The target, very short patch repair endonuclease from Xanthomonadales (possibly a single domain of it): MVDVMTIAQRSAAMAKIKGNNTAPERWVRNVLWHAGFRYRLHSKALPGRPDLVLARWDAAILVHGCFWHHHDDCPLFRIPATRPEFWIPKLEANAARDRRVVSSLTEAGWRSLVIWECAIRFAPLASAELMVSWLSDWRPSAQLEWRVSGVAEQSMAHVGTFP

The starting binder, a nanobody numbered sequentially along its chain: EVQLVESGGGVVQPGGSLRLSCVASRIDVSDYSMAWYRQTPGNQRDWLATISFEDRTRYADSVKGRFTVSRDNAKNTVYLQMNSLRPEDTALYYCRDKLGSYWGQGTLVTVSS

Backbone model:
Amino acid sequence: MVDVMTIAQRSAAMAKIKGNNTAPERWVRNVLWHAGFRYRLHSKALPGRPDLVLARWDAAILVHGCFWHHHDDCPLFRIPATRPEFWIPKLEANAARDRRVVSSLTEAGWRSLVIWECAIRFAPLASAELMVSWLSDWRPSAQLEWRVSGVAEQSMAHVGTFP
Amino acid sequence: EVQLVESGGGVVQPGGSLRLSCVASRIDVSDYSMAWYRQTPGNQRDWLATISFEDRTRYADSVKGRFTVSRDNAKNTVYLQMNSLRPEDTALYYCRDKLGSYWGQGTLVTVSS
């Protein structure tokens, strides 16, 4: 039991000191707070209880783990080798629900930004810049994801047709 | 408490126009994103339009091109100019800040053929 608990304790301490090892949602909150944005968390009043709600900016932000939300063509997504008959329908149902949530937010008058875990992990500085400019430039609903050429903002104007 | 008083509703024929007003107290409309909604009996409130604190406007597809949201900060008032009205625009109309404060009594618009 020597290394596992010690490693975990060290990782937690380093996360507190550096701030860059926090959960993706906490990272997004930090970036936006330090950029001068204010928000509510997990509002039950909105479809899908978005992770952050920035009412002044007409915006809801959804922070998606790439595994749980079935992020296609992503190095952080893979179907587990064990029990695929359990995981495939579950992850596909999550993706379908995510599309309905974005559509419902649009109908309720909100812009939504989906920020994928891969964008945060592989390109945090570019993702922070895109997230801030998306908010302040009043851009339409979109997602931020990492691809081979870097992080990209992709429009979700017709959410029912996107994966 | 924040109070939002809607007015300007009435009866109008199809193709007609109305201007709704929303007078706010206890908040500055210039500091908030303000929005218009409408409700028919038995249904949830539908979002129609938003005007941001930077005067950026957004509209639901059902009203785009026919409705215009604006505000007068000196009067602490938000407006909804409704043109080319249709029978399906008949509803109780509300304004609210996007922070989700509360609902007023609304103002009734009736478009009858």
């Amino acid at each position: 039991m020597v290394d596992v608990m010690t490693i975990a304790q060290r990782s937690a301490a380093m996360a507190k000191i550096k701030g860059n090892n926090t959960a993706p949602e906490r990272w997004v909150r930090n970036v936006l707070w330090h950029a001068g944005f204010r928000y509510r968390l997990h509002s039950k009043a909105l479809p899908g209880r978005p992770d952050l709600v920035l009412a002044r900016w007409d915006a809801a932000i959804l922070v998606h783990g790439c595994f749980w939300h079935h992020h296609d063509d992503c190095p952080l997504f893979r179907i587990p080798a064990t029990r695929p008959e359990f995981w495939i329908p579950k992850l596909e149902a999550n993706a379908a629900r995510d599309r309905r949530v974005v559509s419902s937010l649009t109908e309720a008058g909100w812009r939504s930004l989906v920020i994928w875990e891969c964008a945060i992990r592989f390109a945090p500085l570019a993702s922070a810049e895109l997230m801030v400019s998306w908010l302040s430039d009043w851009r339409p609903s979109a997602q931020l994801e990492w691809r081979v050429s870097g992080v990209a903002e992709q429009s979700m104007a017709h959410v029912g047709t996107f994966p | 408490e924040v109070q939002l008083v809607e007015s300007g509703g009435g009866v109008v024929q199809p193709g007609g126009s109305l201007r709704l007003s929303c007078v706010a107290s206890r908040i500055d409309v210039s500091d908030y994103s303000m929005a218009w909604y409408r409700q028919t009996p038995g249904n949830q409130r539908d979002w129609l339009a938003t005007i941001s604190f930077e005067d950026r406007t957004r509209y639901a597809d059902s009203v785009k091109g026919r409705f215009t949201v604006s505000r007068d900060n000196a009067k602490n008032t938000v407006y909804l100019q409704m043109n080319s009205l249709r029978p399906e625009d008949t509803a109780l109309y509300y304004c609210r800040d996007k922070l989700g404060s509360y609902w007023g009594q609304g103002t009734l618009v009736t478009v009858s053929s």

The site combined the target's loop residues R40, A55, R56, W57, D58, G109, W110 and W138 with V53 and R111 on strands and T106 to A108 in a helix. The nanobody approached it with all three CDRs, while its framework residue W47 rested against target A108 and G109. Nothing was tested at the bench: all structures and effects on binding were computed.

## Variant 1: F53H

The CDR2 replacement F53H was predicted to be neutral. Binder F53 had lain against target R56, W57 and W138. Histidine gave up W138 but kept the others and hydrogen-bonded to the backbone of target R56, while binder E54 reached target W57. Gains and losses apparently balanced, and the starting design remained the running best.

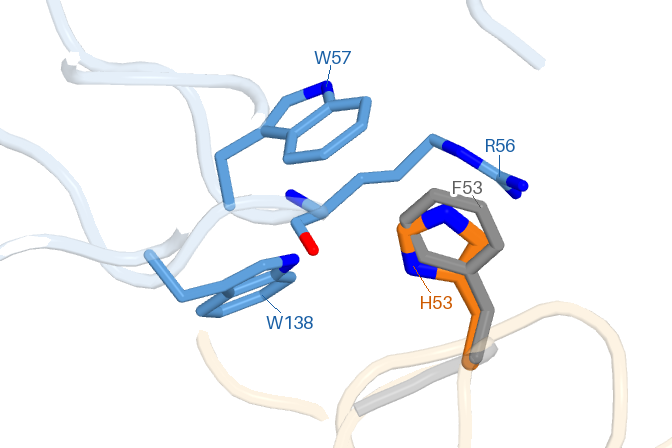
F53H near target R56, W57 and W138, with the old side chain gray, the new one orange and target residues blue. These views use one predicted model apiece and draw its polar contacts as dashes; some don't hold up in repeat predictions, and the text doesn't count them.

## Variant 2: T50V and L99Y

Together, T50V in CDR2 and L99Y in CDR3 were strongly disfavored by the calculation. Binder T50 had touched target D58, and L99 had touched target A55 while its backbone hydrogen-bonded to target R40. The variant could not be placed reliably, so its contacts offered no explanation, and the pair was dropped.

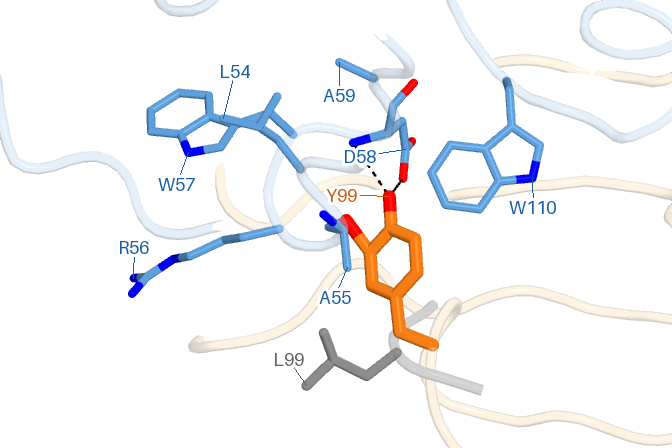
L99Y beside target A55, D58 and W110.

## Variant 3: S33F

S33F, in CDR1, was predicted to destabilize the complex greatly and was discarded. The serine had hydrogen-bonded to the backbone of target R56. No dependable structure emerged, but phenylalanine cannot make that bond and may have been too bulky so close to the target's main chain.

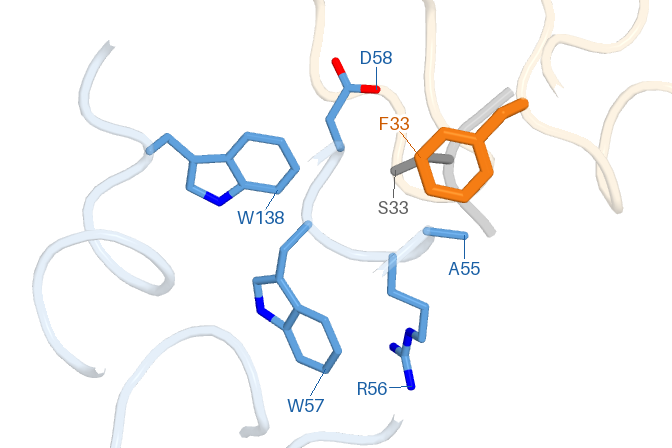
S33F with target R56, W57 and D58.

## Variant 4: F53Y and R56W

With F53Y and R56W in the binder's CDR2, the modelled interaction became much weaker. Both original residues had leaned on target W138, and F53 also on target R56 and W57. Larger rings may have crowded this patch, although the binding geometry was uncertain and neither replacement was tried alone. Neither was kept.

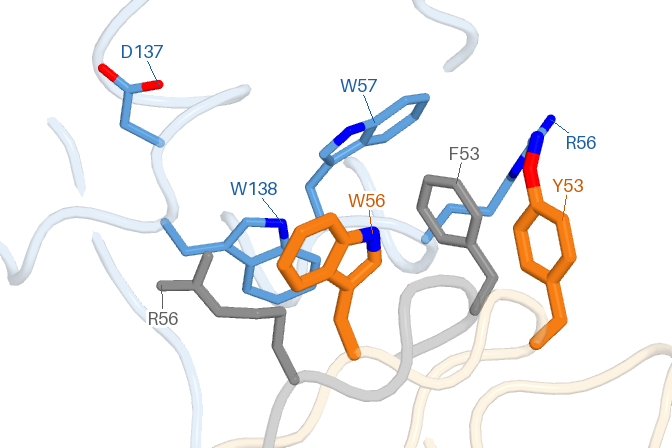
Binder F53Y and R56W near target R56, W57 and W138.

## Variant 5: R58L and K98Y

The combination of R58L in CDR2 and K98Y in CDR3 was computed to be highly unfavorable. Binder R58 and K98 had each formed a salt bridge with target D58 and a hydrogen bond to the backbone of target G109. Removing both charges plausibly left that carboxylate short of partners, though there was no trustworthy model to confirm it. The starting design stayed.

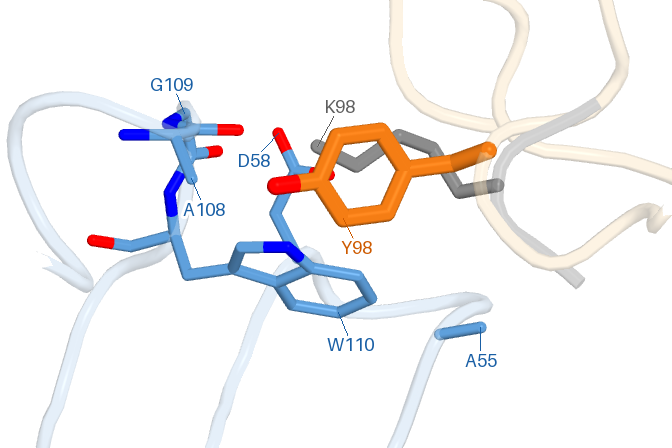
K98Y, overlaid on the earlier design's pose, near target D58, G109 and W110.

## Variant 6: T50N

T50N was predicted to be beneficial and gave the new running best. Where threonine had merely touched target D58, asparagine hydrogen-bonded to it. Binder S33 switched its hydrogen bond from the backbone of target R56 to D58, binder L99 gained contact with target W110, and binder R58 lost its salt bridge. The longer amide probably brought a donor within better reach of the carboxylate, showing how a neutral side chain can serve a charged group.

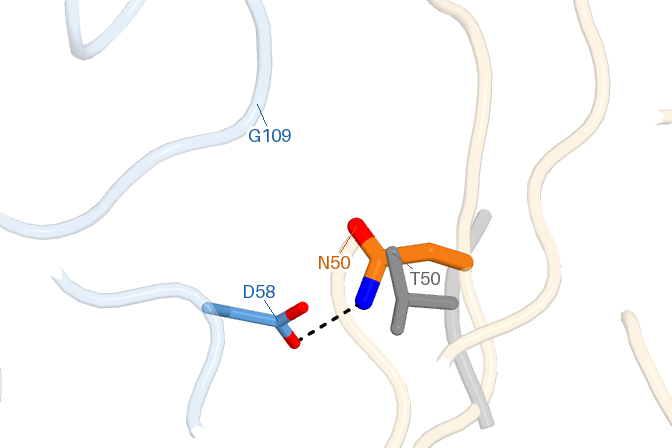
T50N beside target D58 and G109.

## Variant 7: S33R and K98G

Added to the T50N design, S33R and K98G were predicted to be severely deleterious. Binder R33 took over the lysine's contacts with target D58, G109 and W110, while G98 made no lasting contact and binder E54 lost its hydrogen bond to target W138. Reaching the same partners from another loop was apparently not equivalent, or glycine may have loosened CDR3. The pair was set aside.

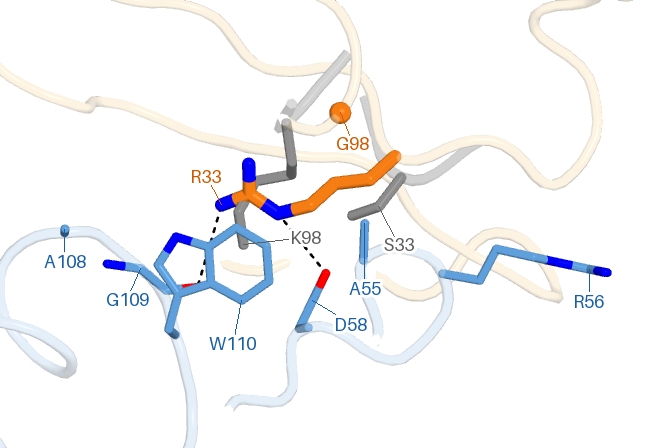
S33R and K98G around target D58, G109 and W110.

## Variant 8: F53M

The calculation disfavored F53M, so phenylalanine stayed. Methionine still touched target R56 but no longer W57 or W138. Hydrogen bonds from binder D31 to target R56 and from binder E54 to target W138 also disappeared, and new salt bridges from binder E54 and R58 did not compensate. A flexible chain seemed a poor substitute for a flat ring beside the target's tryptophans.

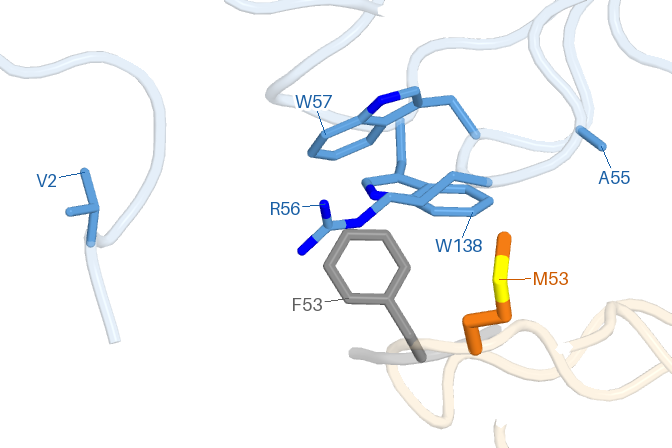
F53M facing target R56, W57 and W138.

## Variant 9: R56H

The binder replacement R56H was predicted to stabilize the complex, and it joined T50N in the running best. Arginine had simply rested against target W138. Histidine preserved that contact and added a hydrogen bond to the same residue, with no changes elsewhere. A compact ring able to both pack and hydrogen-bond probably suited this spot better than a long, mobile cation.

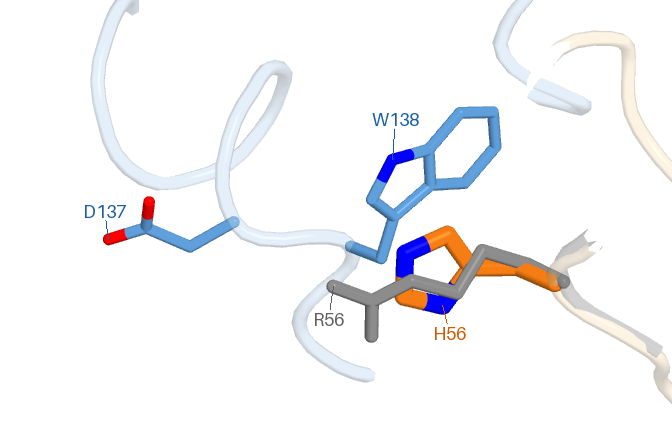
Binder R56H next to target D137 and W138.

## Variant 10: F53D and L99I

F53D with L99I weakened the modelled interaction sharply and was not retained. Binder D53 formed a salt bridge with target R56 but abandoned W57 and W138, and binder E54 lost its hydrogen bond to W138. Binder I99 kept target A55 and W110, exchanging V53 for R40. Loss of the aromatic ring looked the likelier cause, although the two effects were not separated.

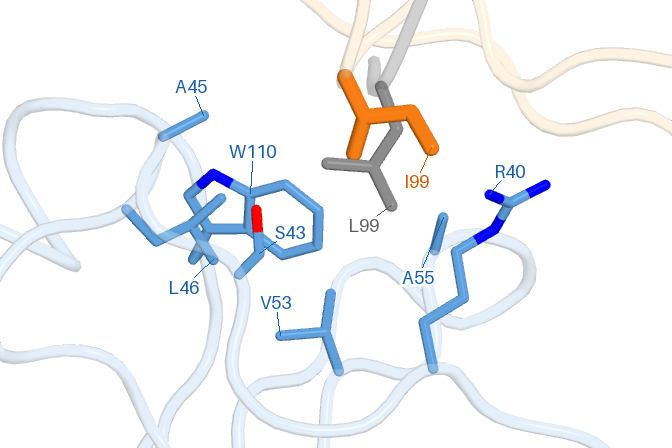
L99I among target R40, V53, A55 and W110.

## Variant 11: E54D

E54D, in CDR2, left the modelled interaction about the same and the running best unchanged. The shorter acid still hydrogen-bonded to target W138 and now also lay against it, whereas binder F53 lost touch with that tryptophan. Binder R58 regained its salt bridge to target D58 but approached the like charge of target R111. Either acid seemed adequate here.

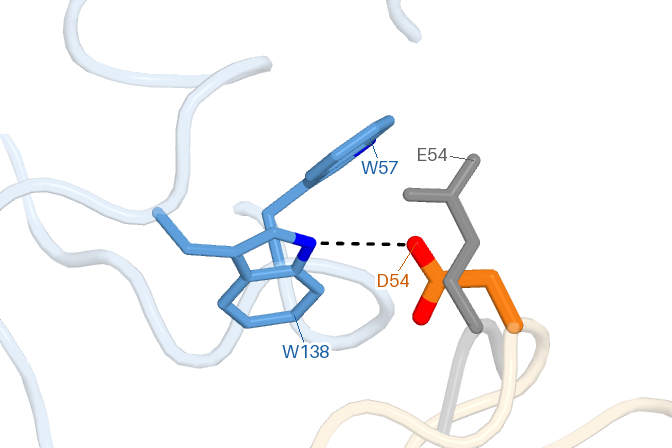
E54D alongside target W57 and W138.

## Variant 12: K98L and L99D

The CDR3 pair K98L and L99D was computed to be favorable, and both entered the running best. Binder L98 gave up the lysine's salt bridge and hydrogen bond but fitted against target D58, G109 and W110. Binder D99 lost target V53, kept A55 and W110, and formed a salt bridge with R40. Meanwhile binder E54 reached target W57, and binder R58 paired with target D58 again, despite the nearby charge of target R111.

With other partners attending to D58, the lysine was perhaps dispensable, and a more negative CDR3 may have suited R40. The credit belonged to the pair, since neither replacement was tried alone.

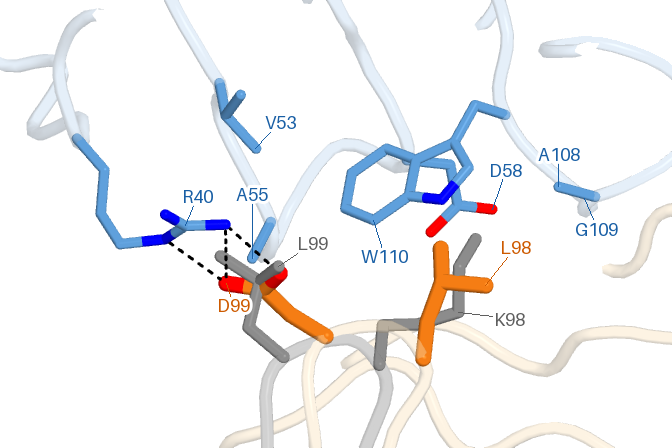
K98L and L99D with target R40, D58, G109 and W110.

## Variant 13: S52N and F53E

A large destabilization was predicted for S52N with F53E, and both were dropped. Binder position 52 traded its contact with target W138 for a hydrogen bond to the backbone of target R56. E53 only grazed that arginine, and binder E54 lost its hold on target W57 and W138. New contacts elsewhere apparently could not repay this retreat from the tryptophans.

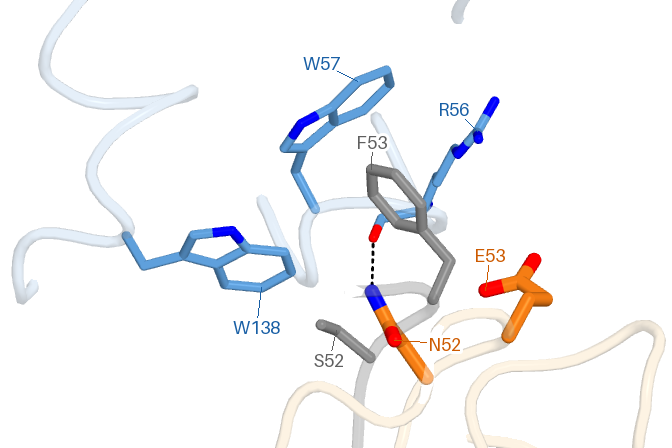
S52N and F53E near target R56, W57 and W138.

## Variant 14: N50H and S52W

N50H and S52W were heavily disfavored by the calculation and went no further. In the running best, N50 hydrogen-bonded to target D58 and the backbone of G109, and the small S52 sat against target W138. There may have been too little room for rings, but no credible arrangement of the complex was found.

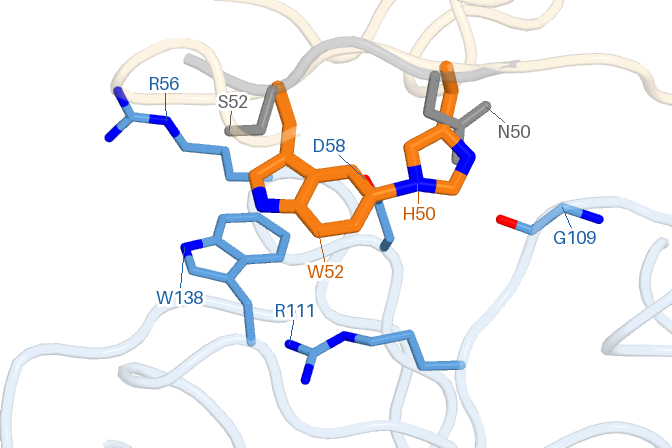
N50H and S52W, superimposed on the earlier design's pose, with target D58, G109 and W138.

## Variant 15: F53E

On its own, F53E was predicted to be strongly deleterious and was rejected. It removed the ring that had spanned target R56, W57 and W138, and the glutamate's own contacts could not be established. This suggested that F53E was enough to account for variant 13: a nearby target arginine does not necessarily make a position suitable for an acid.

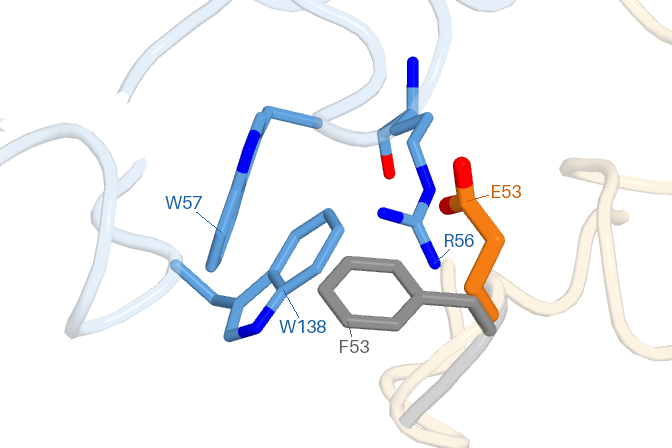
F53E, placed on the earlier design's pose, beside target R56, W57 and W138.

## Variant 16: F53I and H56R

The modelled interaction got weaker when F53I accompanied the reversion H56R, so the running best stood. Binder I53 scarcely reached target R56, and binder E54 lost target W57 and W138, although the restored arginine still touched W138. Both replacements may have contributed, in line with variants 8 and 9.

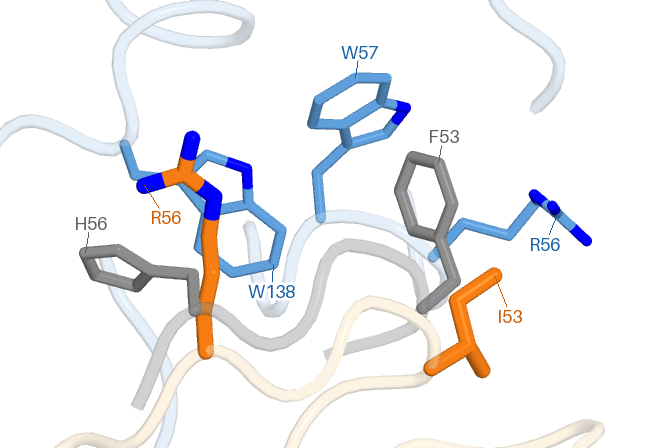
Binder F53I and H56R near target R56, W57 and W138.

## Variant 17: N50Y

N50Y was computed to be very unfavorable and was not adopted. It removed the amide that had hydrogen-bonded to target D58 and the backbone of G109. The binder's placement became uncertain, but tyrosine was probably too large to make those bonds from the same position.

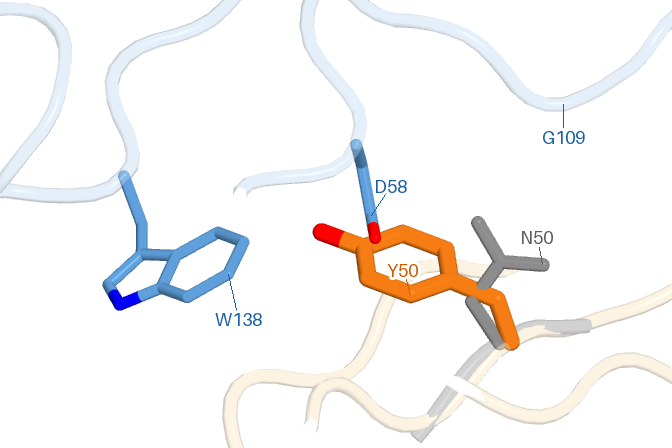
N50Y, laid over the earlier design's pose, near target D58, G109 and W138.

## The overall best and its lessons

The best design carried T50N, R56H, K98L and L99D. Its interface was modelled with confidence, and the calculation favored it far above the start.

Its sequence: EVQLVESGGGVVQPGGSLRLSCVASRIDVSDYSMAWYRQTPGNQRDWLANISFEDHTRYADSVKGRFTVSRDNAKNTVYLQMNSLRPEDTALYYCRDLDGSYWGQGTLVTVSS

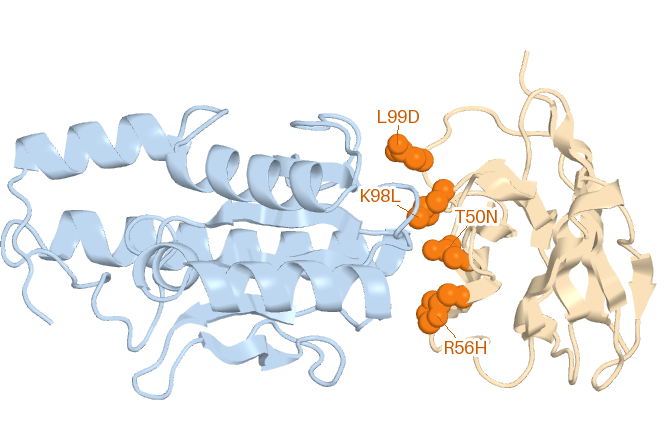
The whole final complex, with the target pale blue, the binder pale orange and side chains that differ from the start as orange spheres.

Around target D58 and the backbone of G109, the predictions favored compact hydrogen-bond donors, binder S33 and N50, supported by the positive charge of binder R58. In CDR3 they favored, as a pair, leucine at 98 against target G109 and W110 and aspartate at 99 opposite target R40.

At the patch formed by target R56, W57 and W138, they favored phenylalanine or histidine at binder position 53, either acid at 54 and histidine at 56, with a small serine retained at 52. Tyrosine at 53 remained unresolved, having appeared only in a disfavored pair.

The predictions argued against bulky side chains at binder positions 33 and 50, against acidic or aliphatic ones at 53, and against removing the positive charges at 58 and 98 together. Extra salt bridges did not rescue the modelled interaction when position 53 lost its ring.